User: The target is a bacterial TRASH domain-containing protein: MLKLIFLVGILYAFFKVWKFMKQIGGSVNRGLSEMENRQVDDIMIQDPVCKIYFPRREGFHLNDNGNNLYFCSKECRSRYLMDKNNV

The starting nanobody, numbered sequentially like the target, is: QVQLQESGGGLVQAGGSLRLSCAASGQTSSINSMGWFRQAPGKEREFVALINLRSGRRYYADSVQGRFTISRDNAETTVYLQMNSLKPEDTAVYYCAATPTPSLHIREGDLYWGQGTQVTVSS

In silico complex, binder last:
């Protein structure tokens, strides 16, 4: 009789710990997703052609003699190349 | 229309910290995003940080990423810029800016502007 009460108490404690761990896991996943979204290339940069600001991760990249440039659109990148080549 | 008032500027030693505030008034329910630009003497105004007031997404210039943190007060249309590990090159007039558009393609001519607050970082 006494051992059964202890076993039930232990099982209840494990269930509460497991529930608590599951609840923490859910919060950590949500927090990690929000932190990851904020951390992943949350940088804004200026297009050298049209002068607008835009997220770098949405940019069109060009390596211009070792200089990494980013453009808001393929049109702006193409215009930069045309202007540089006098065409 | 929308009015923006900056506060919290001042003089601080290099390595120090400063917190800027920007309070919006007027038709503040129309504002989608608020942020900060800065202009050093003899230089063009440059982007510093932006927060989308609806989504909470934050954007930074590469030069301040990891040192500056933009945040907001959910109860009021007020944004903050926490500036840590300040350098002499951070010396500028800091301008609050706001936009009604959710577009992440931001043109300076389409922004509402504050009058600016001076931040001076001594070596």
């Amino acid at each position: 009789m006494l051992k059964l009460i202890f076993l039930v108490g232990i099982l209840y404690a494990f269930f509460k710990v497991w529930k608590f761990m599951k609840q923490i896991g859910g919060s950590v996943n949500r927090g990690l997703s929000e932190m990851e979204n904020r951390q992943v290339d949350d940088i804004m940069i200026q297009d050298p052609v049209c002068k607008i600001y835009f997220p770098r991760r949405e940019g069109f990249h060009l390596n211009d003699n070792g200089n990494n440039l980013y453009f808001c659109s393929k049109e702006c990148r193409s215009r930069y190349l045309m202007d540089k080549n006098n065409v | 229309q929308v009015q923006l008032q900056e506060s919290g500027g001042g003089l601080v030693q290099a390595g120090g910290s400063l917190r800027l505030s920007c309070a919006a008034s007027g038709q503040t329910s129309s504002i989608n995003s608020m942020g900060w630009f800065r202009q050093a003497p003899g230089k063009e105004r440059e982007f510093v940080a932006l927060i989308n007031l609806r989504s909470g997404r934050r954007y930074y210039a590469d030069s301040v990423q990891g040192r500056f943190t933009i945040s907001r007060d959910n109860a009021e249309t007020t944004v903050y810029l926490q500036m840590n590990s300040l350098k002499p090159e951070d010396t500028a007039v800091y301008y609050c800016a706001a936009t009604p558009t959710p577009s992440l393609h931001i043109r300076e001519g389409d922004l509402y502007w504050g009058q600016g607050t001076q931040v001076t970082v001594s070596s």

Model: All structures and effects here are computed predictions, with nothing measured in a lab.

User: What do Arg57Asn, Arg58Trp, Leu104Ile and Ile106Asn do to the nanobody?

Model: The predicted effect is strongly negative, and no reliable binding pose emerges. In the template, CDR3's Leu104 and Ile106 both rest on target Met44, and Ile106 forms a backbone hydrogen bond with target Tyr53. Polar Asn106 may suit this greasy patch poorly, though four mutations obscure the cause.

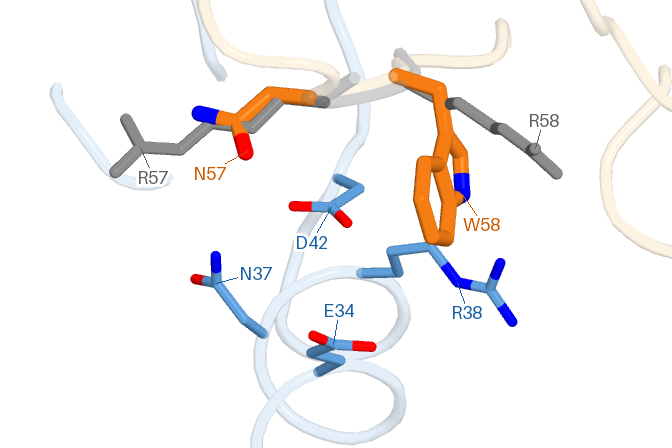
Arg58Trp and Arg57Asn overlaid on the template's pose near target Arg38 and Asp42, with old side chains gray, new ones orange and target residues blue. The close-ups each come from a single predicted structure, whose polar contacts are dashed; the text follows the consensus of the predictions, so the two can differ.

User: And Arg58Met with Ile106Glu?

Model: Again the predicted effect is strongly negative, leaving the pose uncertain. Binder Arg58 only grazes target Asp42, so the likelier problem is putting a charge where Ile106 meets target Met44.

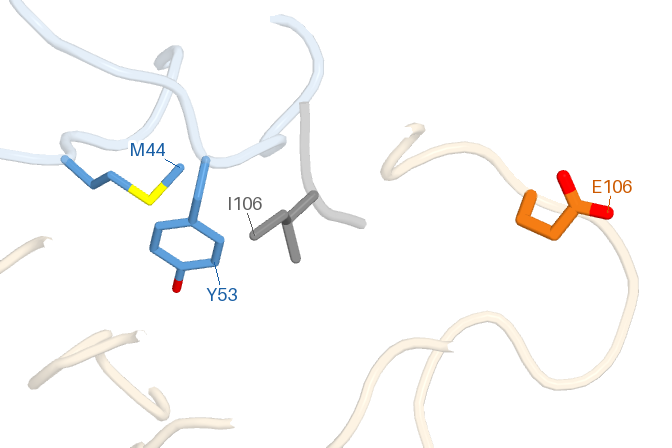
Ile106Glu overlaid on the template's pose, beside target Met44 and Tyr53.

User: What about Arg57Lys and Leu104Trp?

Model: Their predicted effect is negative. Lys57 in CDR2 gains a salt bridge to target Asp42 while staying near the target's own Arg57. However, bulky Trp104 only brushes target Tyr53, Phe54 and Pro55, giving up leucine's packing on Met44 and Pro55.

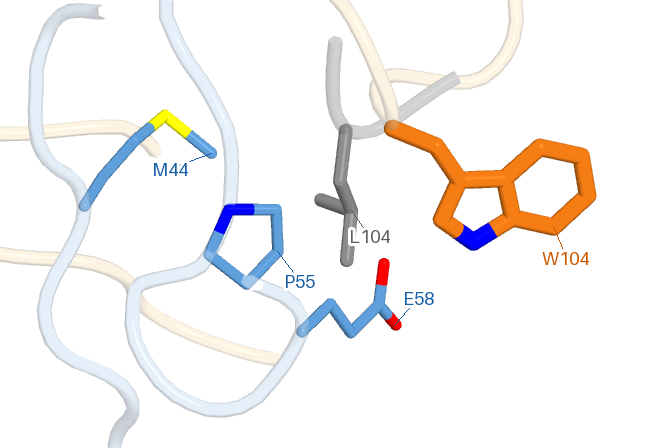
Leu104Trp with target Met44, Pro55 and Glu58.

User: How do Arg57Asp, Arg58Gln, Tyr59Leu and Leu104Gly fare?

Model: The predicted effect is negative. Leu59 keeps tyrosine's contacts with target Asp42 and Met44 and adds Pro55, but Gly104 has no side chain to pack. Binder Glu108 also loses its hydrogen bond to target Tyr53.

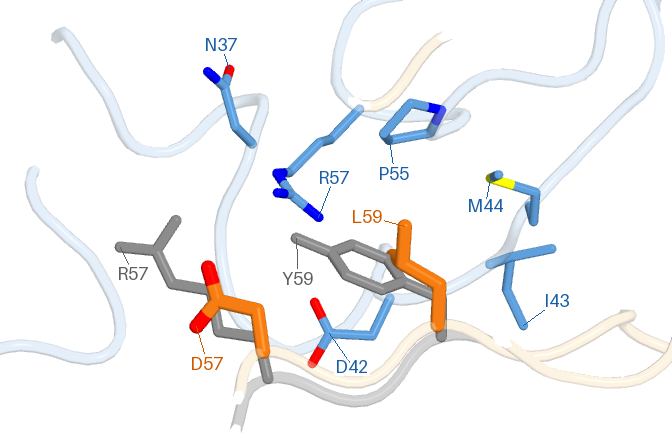
Tyr59Leu and Arg57Asp near target Asp42, Met44 and Arg57.

User: And Arg57Glu with Tyr59Gln?

Model: The predicted effect is neutral, so the template stays. Glu57 exchanges one like-charged neighbor, target Arg57, for another, Asp42, which may cancel out. Gln59 still lies against target Asp42 and Met44, and binder His105 gains contacts with target Phe54 and Glu58.

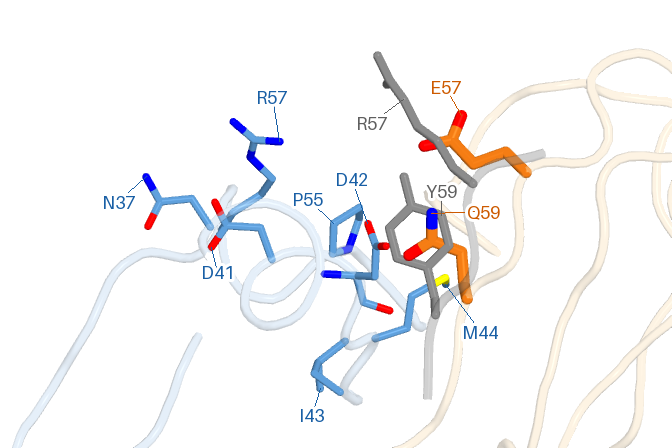
Tyr59Gln and Arg57Glu near target Asp42, Met44 and Arg57.

User: What happens with Arg57Trp, Leu104Pro and Arg107Ile?

Model: Together they have a negative predicted effect. Trp57 makes little contact, Pro104 keeps target Pro55 but loses Met44, and Ile107 scarcely reaches target Ile52, where the longer arginine packs. Thinner CDR3 packing may be responsible.

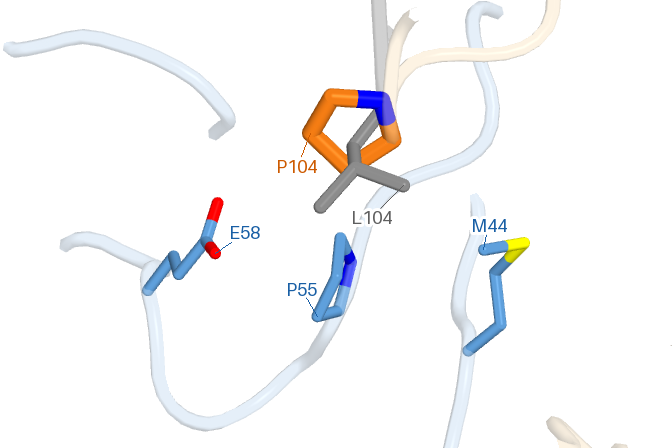
Leu104Pro with target Met44, Pro55 and Glu58.

User: And Leu50Pro with Leu104Val?

Model: A large negative effect is predicted, without a dependable pose. Both of the binder's leucines contact target Met44 in the template. Valine has less reach, and proline could distort the strand leading into CDR2.

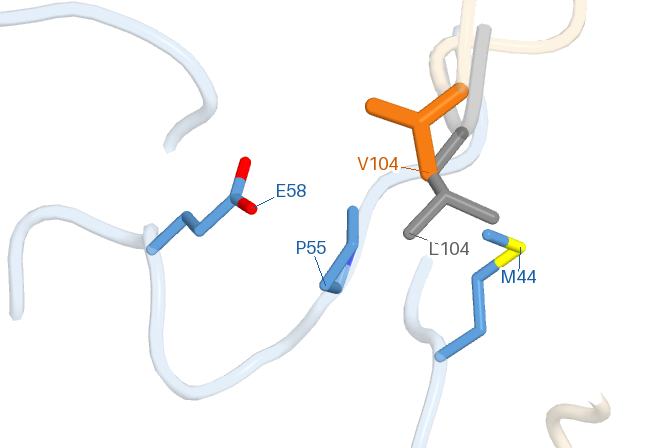
Leu104Val with target Met44, Pro55 and Glu58.

User: How about Arg57Ser and Leu104Ile?

Model: The predicted effect is negative. Ser57 only skims target Gln39. Ile104 retains target Pro55, but neither it nor Ile106 now packs against Met44, suggesting that shape matters even between similar hydrophobic residues.

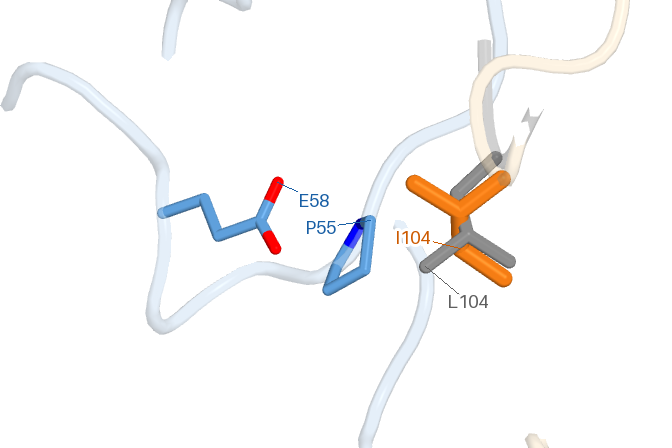
Leu104Ile near target Pro55 and Glu58, with the old binder overlaid on the new pose.

User: What do Tyr59Ile, Arg107Gly and Glu108Leu do?

Model: Their predicted effect is strongly negative, and the pose becomes unreliable. They replace side chains contacting target Asp42, Met44, Ile52 and Tyr53, so much of the interface is disturbed at once.

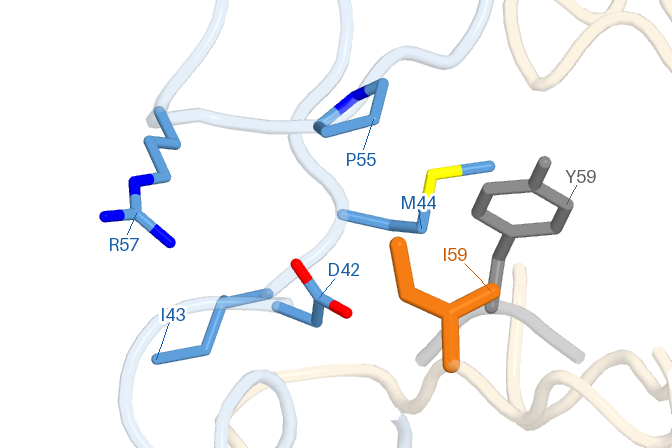
Tyr59Ile near target Asp42, Met44 and Pro55.

User: And Tyr59Ile with Ile106Tyr?

Model: This design also has a strongly negative predicted effect and no trustworthy pose. Both original side chains lie against target Met44. Tyrosine may be too large at 106, or isoleucine poorly shaped at 59.

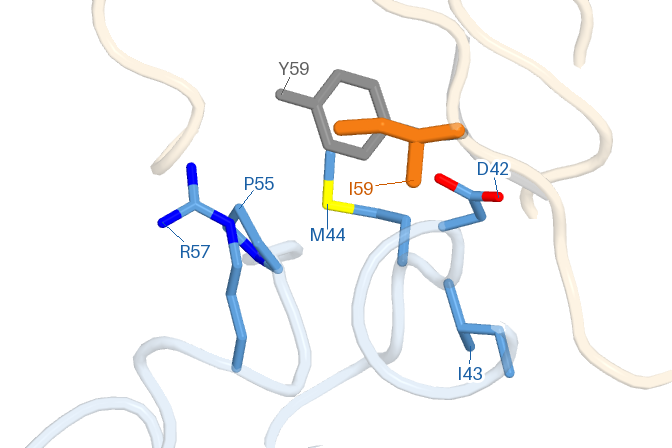
Tyr59Ile beside target Asp42, Ile43 and Met44.

User: What about Asn52Tyr, Leu104Arg and Glu108Gln?

Model: The predicted effect is positive, and this becomes the template. Arg104 gives up target Met44 but keeps Pro55 and forms a salt bridge with Glu58. Tyr52 lightly touches target Met44, while Gln108 still packs on target Tyr53 without the hydrogen bond. Binder Tyr59 and His105 add contacts with target Pro55 and Phe54, respectively. Those also appear in poorer designs, so the salt bridge is the more plausible gain, though it is not isolated.

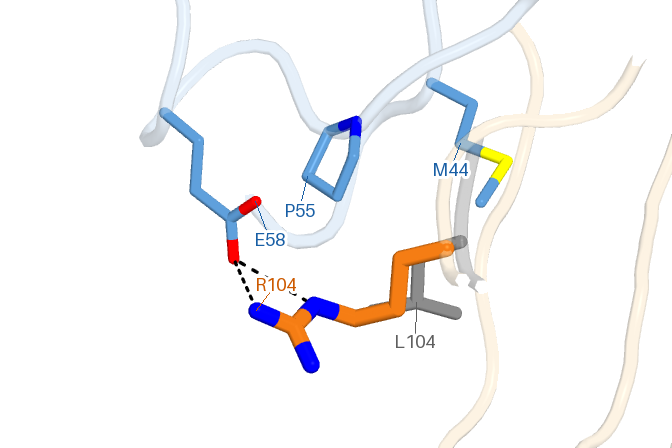
Leu104Arg with target Met44, Pro55 and Glu58.

User: And Leu50Trp with Gly109Glu?

Model: These have a positive predicted effect and join the template. Neither new side chain steadily touches the target, and position 50 loses its contact with target Met44. The benefit may be indirect, since binder Tyr52 now packs on Met44 and Arg104 lies against target Glu58.

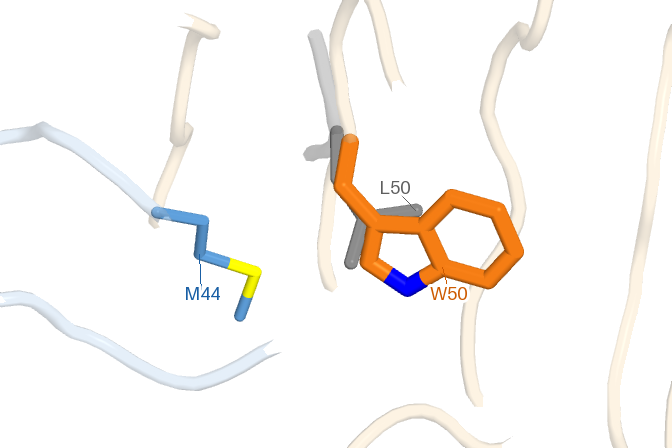
Leu50Trp with target Met44.

User: How do Arg57Ser, Arg58Trp and Tyr59Val fare?

Model: The predicted effect is strongly negative, with no settled pose. In this template, binder Arg57 forms a salt bridge to target Asp42, and Tyr59 covers target Asp42, Met44 and Pro55. Serine cannot make that bridge, and valine is probably too short to span that surface.

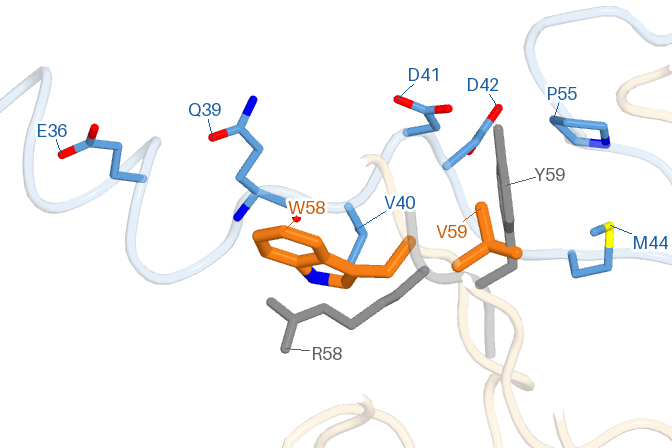
Tyr59Val and Arg58Trp near target Asp42, Met44 and Pro55.

User: What about Arg57Glu, Arg58Lys, Tyr59Trp and Thr101Ser?

Model: The predicted effect is positive, so all four are carried forward. Trp59 keeps tyrosine's contacts and extends to target Arg57. Glu57 loses both the bridge to target Asp42 and the like-charge contact with target Arg57, Lys58 only grazes Asp42, and Ser101 makes no lasting contact. Binder Asp62 trades a salt bridge with target Arg56 for packing on Ile43, and Tyr52 loosens from target Met44. Tryptophan's broader ring may explain the gain, but the mutations come together.

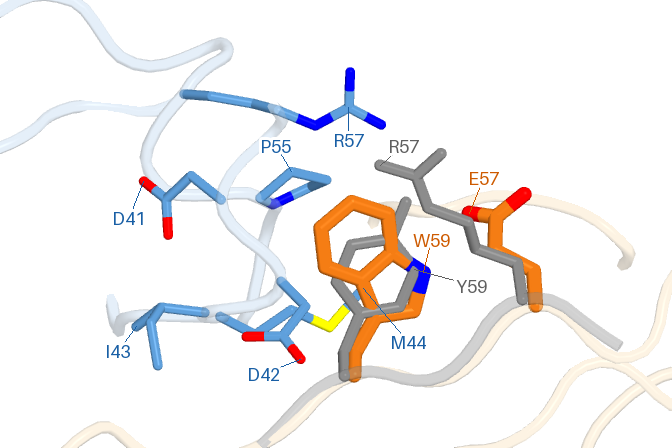
Tyr59Trp and Arg57Glu near target Asp42, Met44, Pro55 and Arg57.

User: And Tyr52Asp, Trp59Tyr, Pro100Ser and Gln108Pro?

Model: A strongly negative effect is predicted. Tyr59 no longer reaches target Arg57, and Asp52 loses a faint contact with target Met44. Pro108 still meets target Tyr53, and Ser100 has no steady contact. These modest losses hardly explain so large a drop, though moving prolines could reshape CDR3.

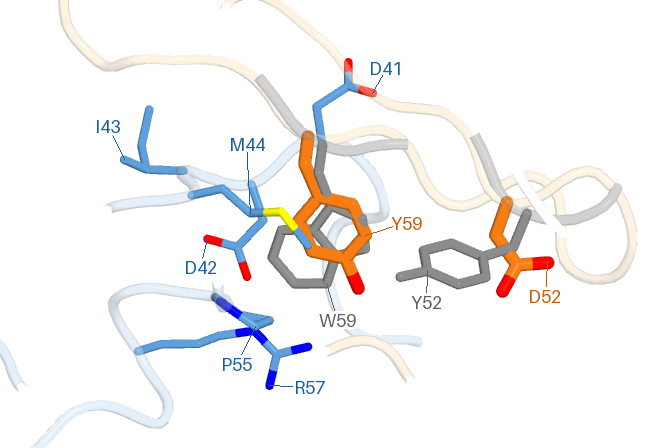
Trp59Tyr and Tyr52Asp near target Asp42, Met44 and Arg57.

User: What do Arg104Ser and His105Phe do?

Model: Their predicted effect is negative. Phe105 preserves histidine's packing on target Ile52 and Phe54. Ser104 keeps target Pro55 and removes a like-charge contact with target Arg57, but the salt bridge to Glu58 disappears, which is the likelier cost.

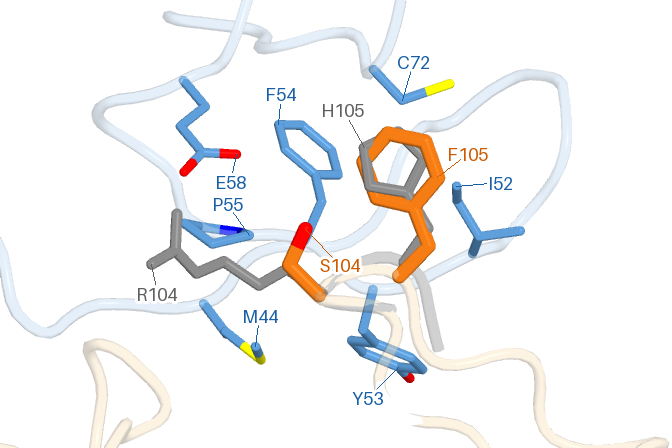
Arg104Ser and His105Phe with target Ile52, Phe54, Pro55 and Glu58.

User: And Tyr52Val, Trp59Lys and Arg104Trp?

Model: The predicted effect is negative. Val52 makes no steady contact, and Lys59 puts a positive charge near target Arg57, where tryptophan packs. Trp104 contacts target Met44 and Pro55 but cannot form the salt bridge to Glu58.

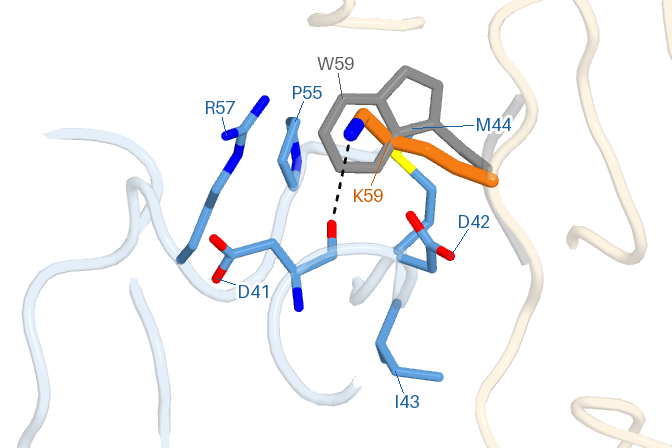
Trp59Lys near target Asp42, Met44, Pro55 and Arg57.

User: Which design is best overall, and what does this target want?

Model: The best carries Leu50Trp, Asn52Tyr, Arg57Glu, Arg58Lys, Tyr59Trp, Thr101Ser, Leu104Arg, Glu108Gln and Gly109Glu. Its predicted effect relative to the start is strongly positive, with a confidently modelled interface.

Its sequence is: QVQLQESGGGLVQAGGSLRLSCAASGQTSSINSMGWFRQAPGKEREFVAWIYLRSGEKWYADSVQGRFTISRDNAETTVYLQMNSLKPEDTAVYYCAATPSPSRHIRQEDLYWGQGTQVTVSS

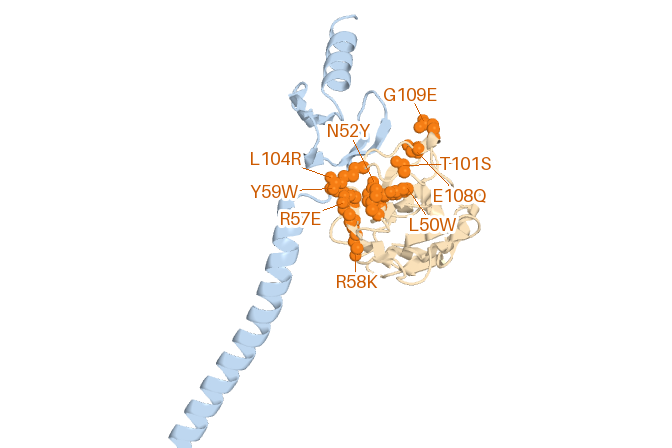
The whole final complex, with the target pale blue, the binder pale orange and side chains that differ from the start as orange spheres.

The predictions favor a binder that covers target Met44 and Tyr53 and pairs with the target's backbone, through Tyr60 to Asp42 and Met44 and through Ile106 to Tyr53. Framework Phe47 packs on both Met44 and Tyr53, with Phe37 and Gln108 adding to Tyr53. Binder His105 and Arg107 cover target Ile52, while Asp62 and Gln65 meet target Ile43.

At binder position 59, they favor a broad aromatic ring spanning target Asp42, Met44, Pro55 and Arg57, although glutamine appears tolerated. At 104, they favor a long, positive side chain that lies on target Pro55 and reaches Glu58. At 106, they favor keeping isoleucine.

Since every design combines mutations, the cautions are inferences: avoid isoleucine, valine or lysine at 59, uncharged replacements for Arg104, and polar or bulky replacements for Ile106.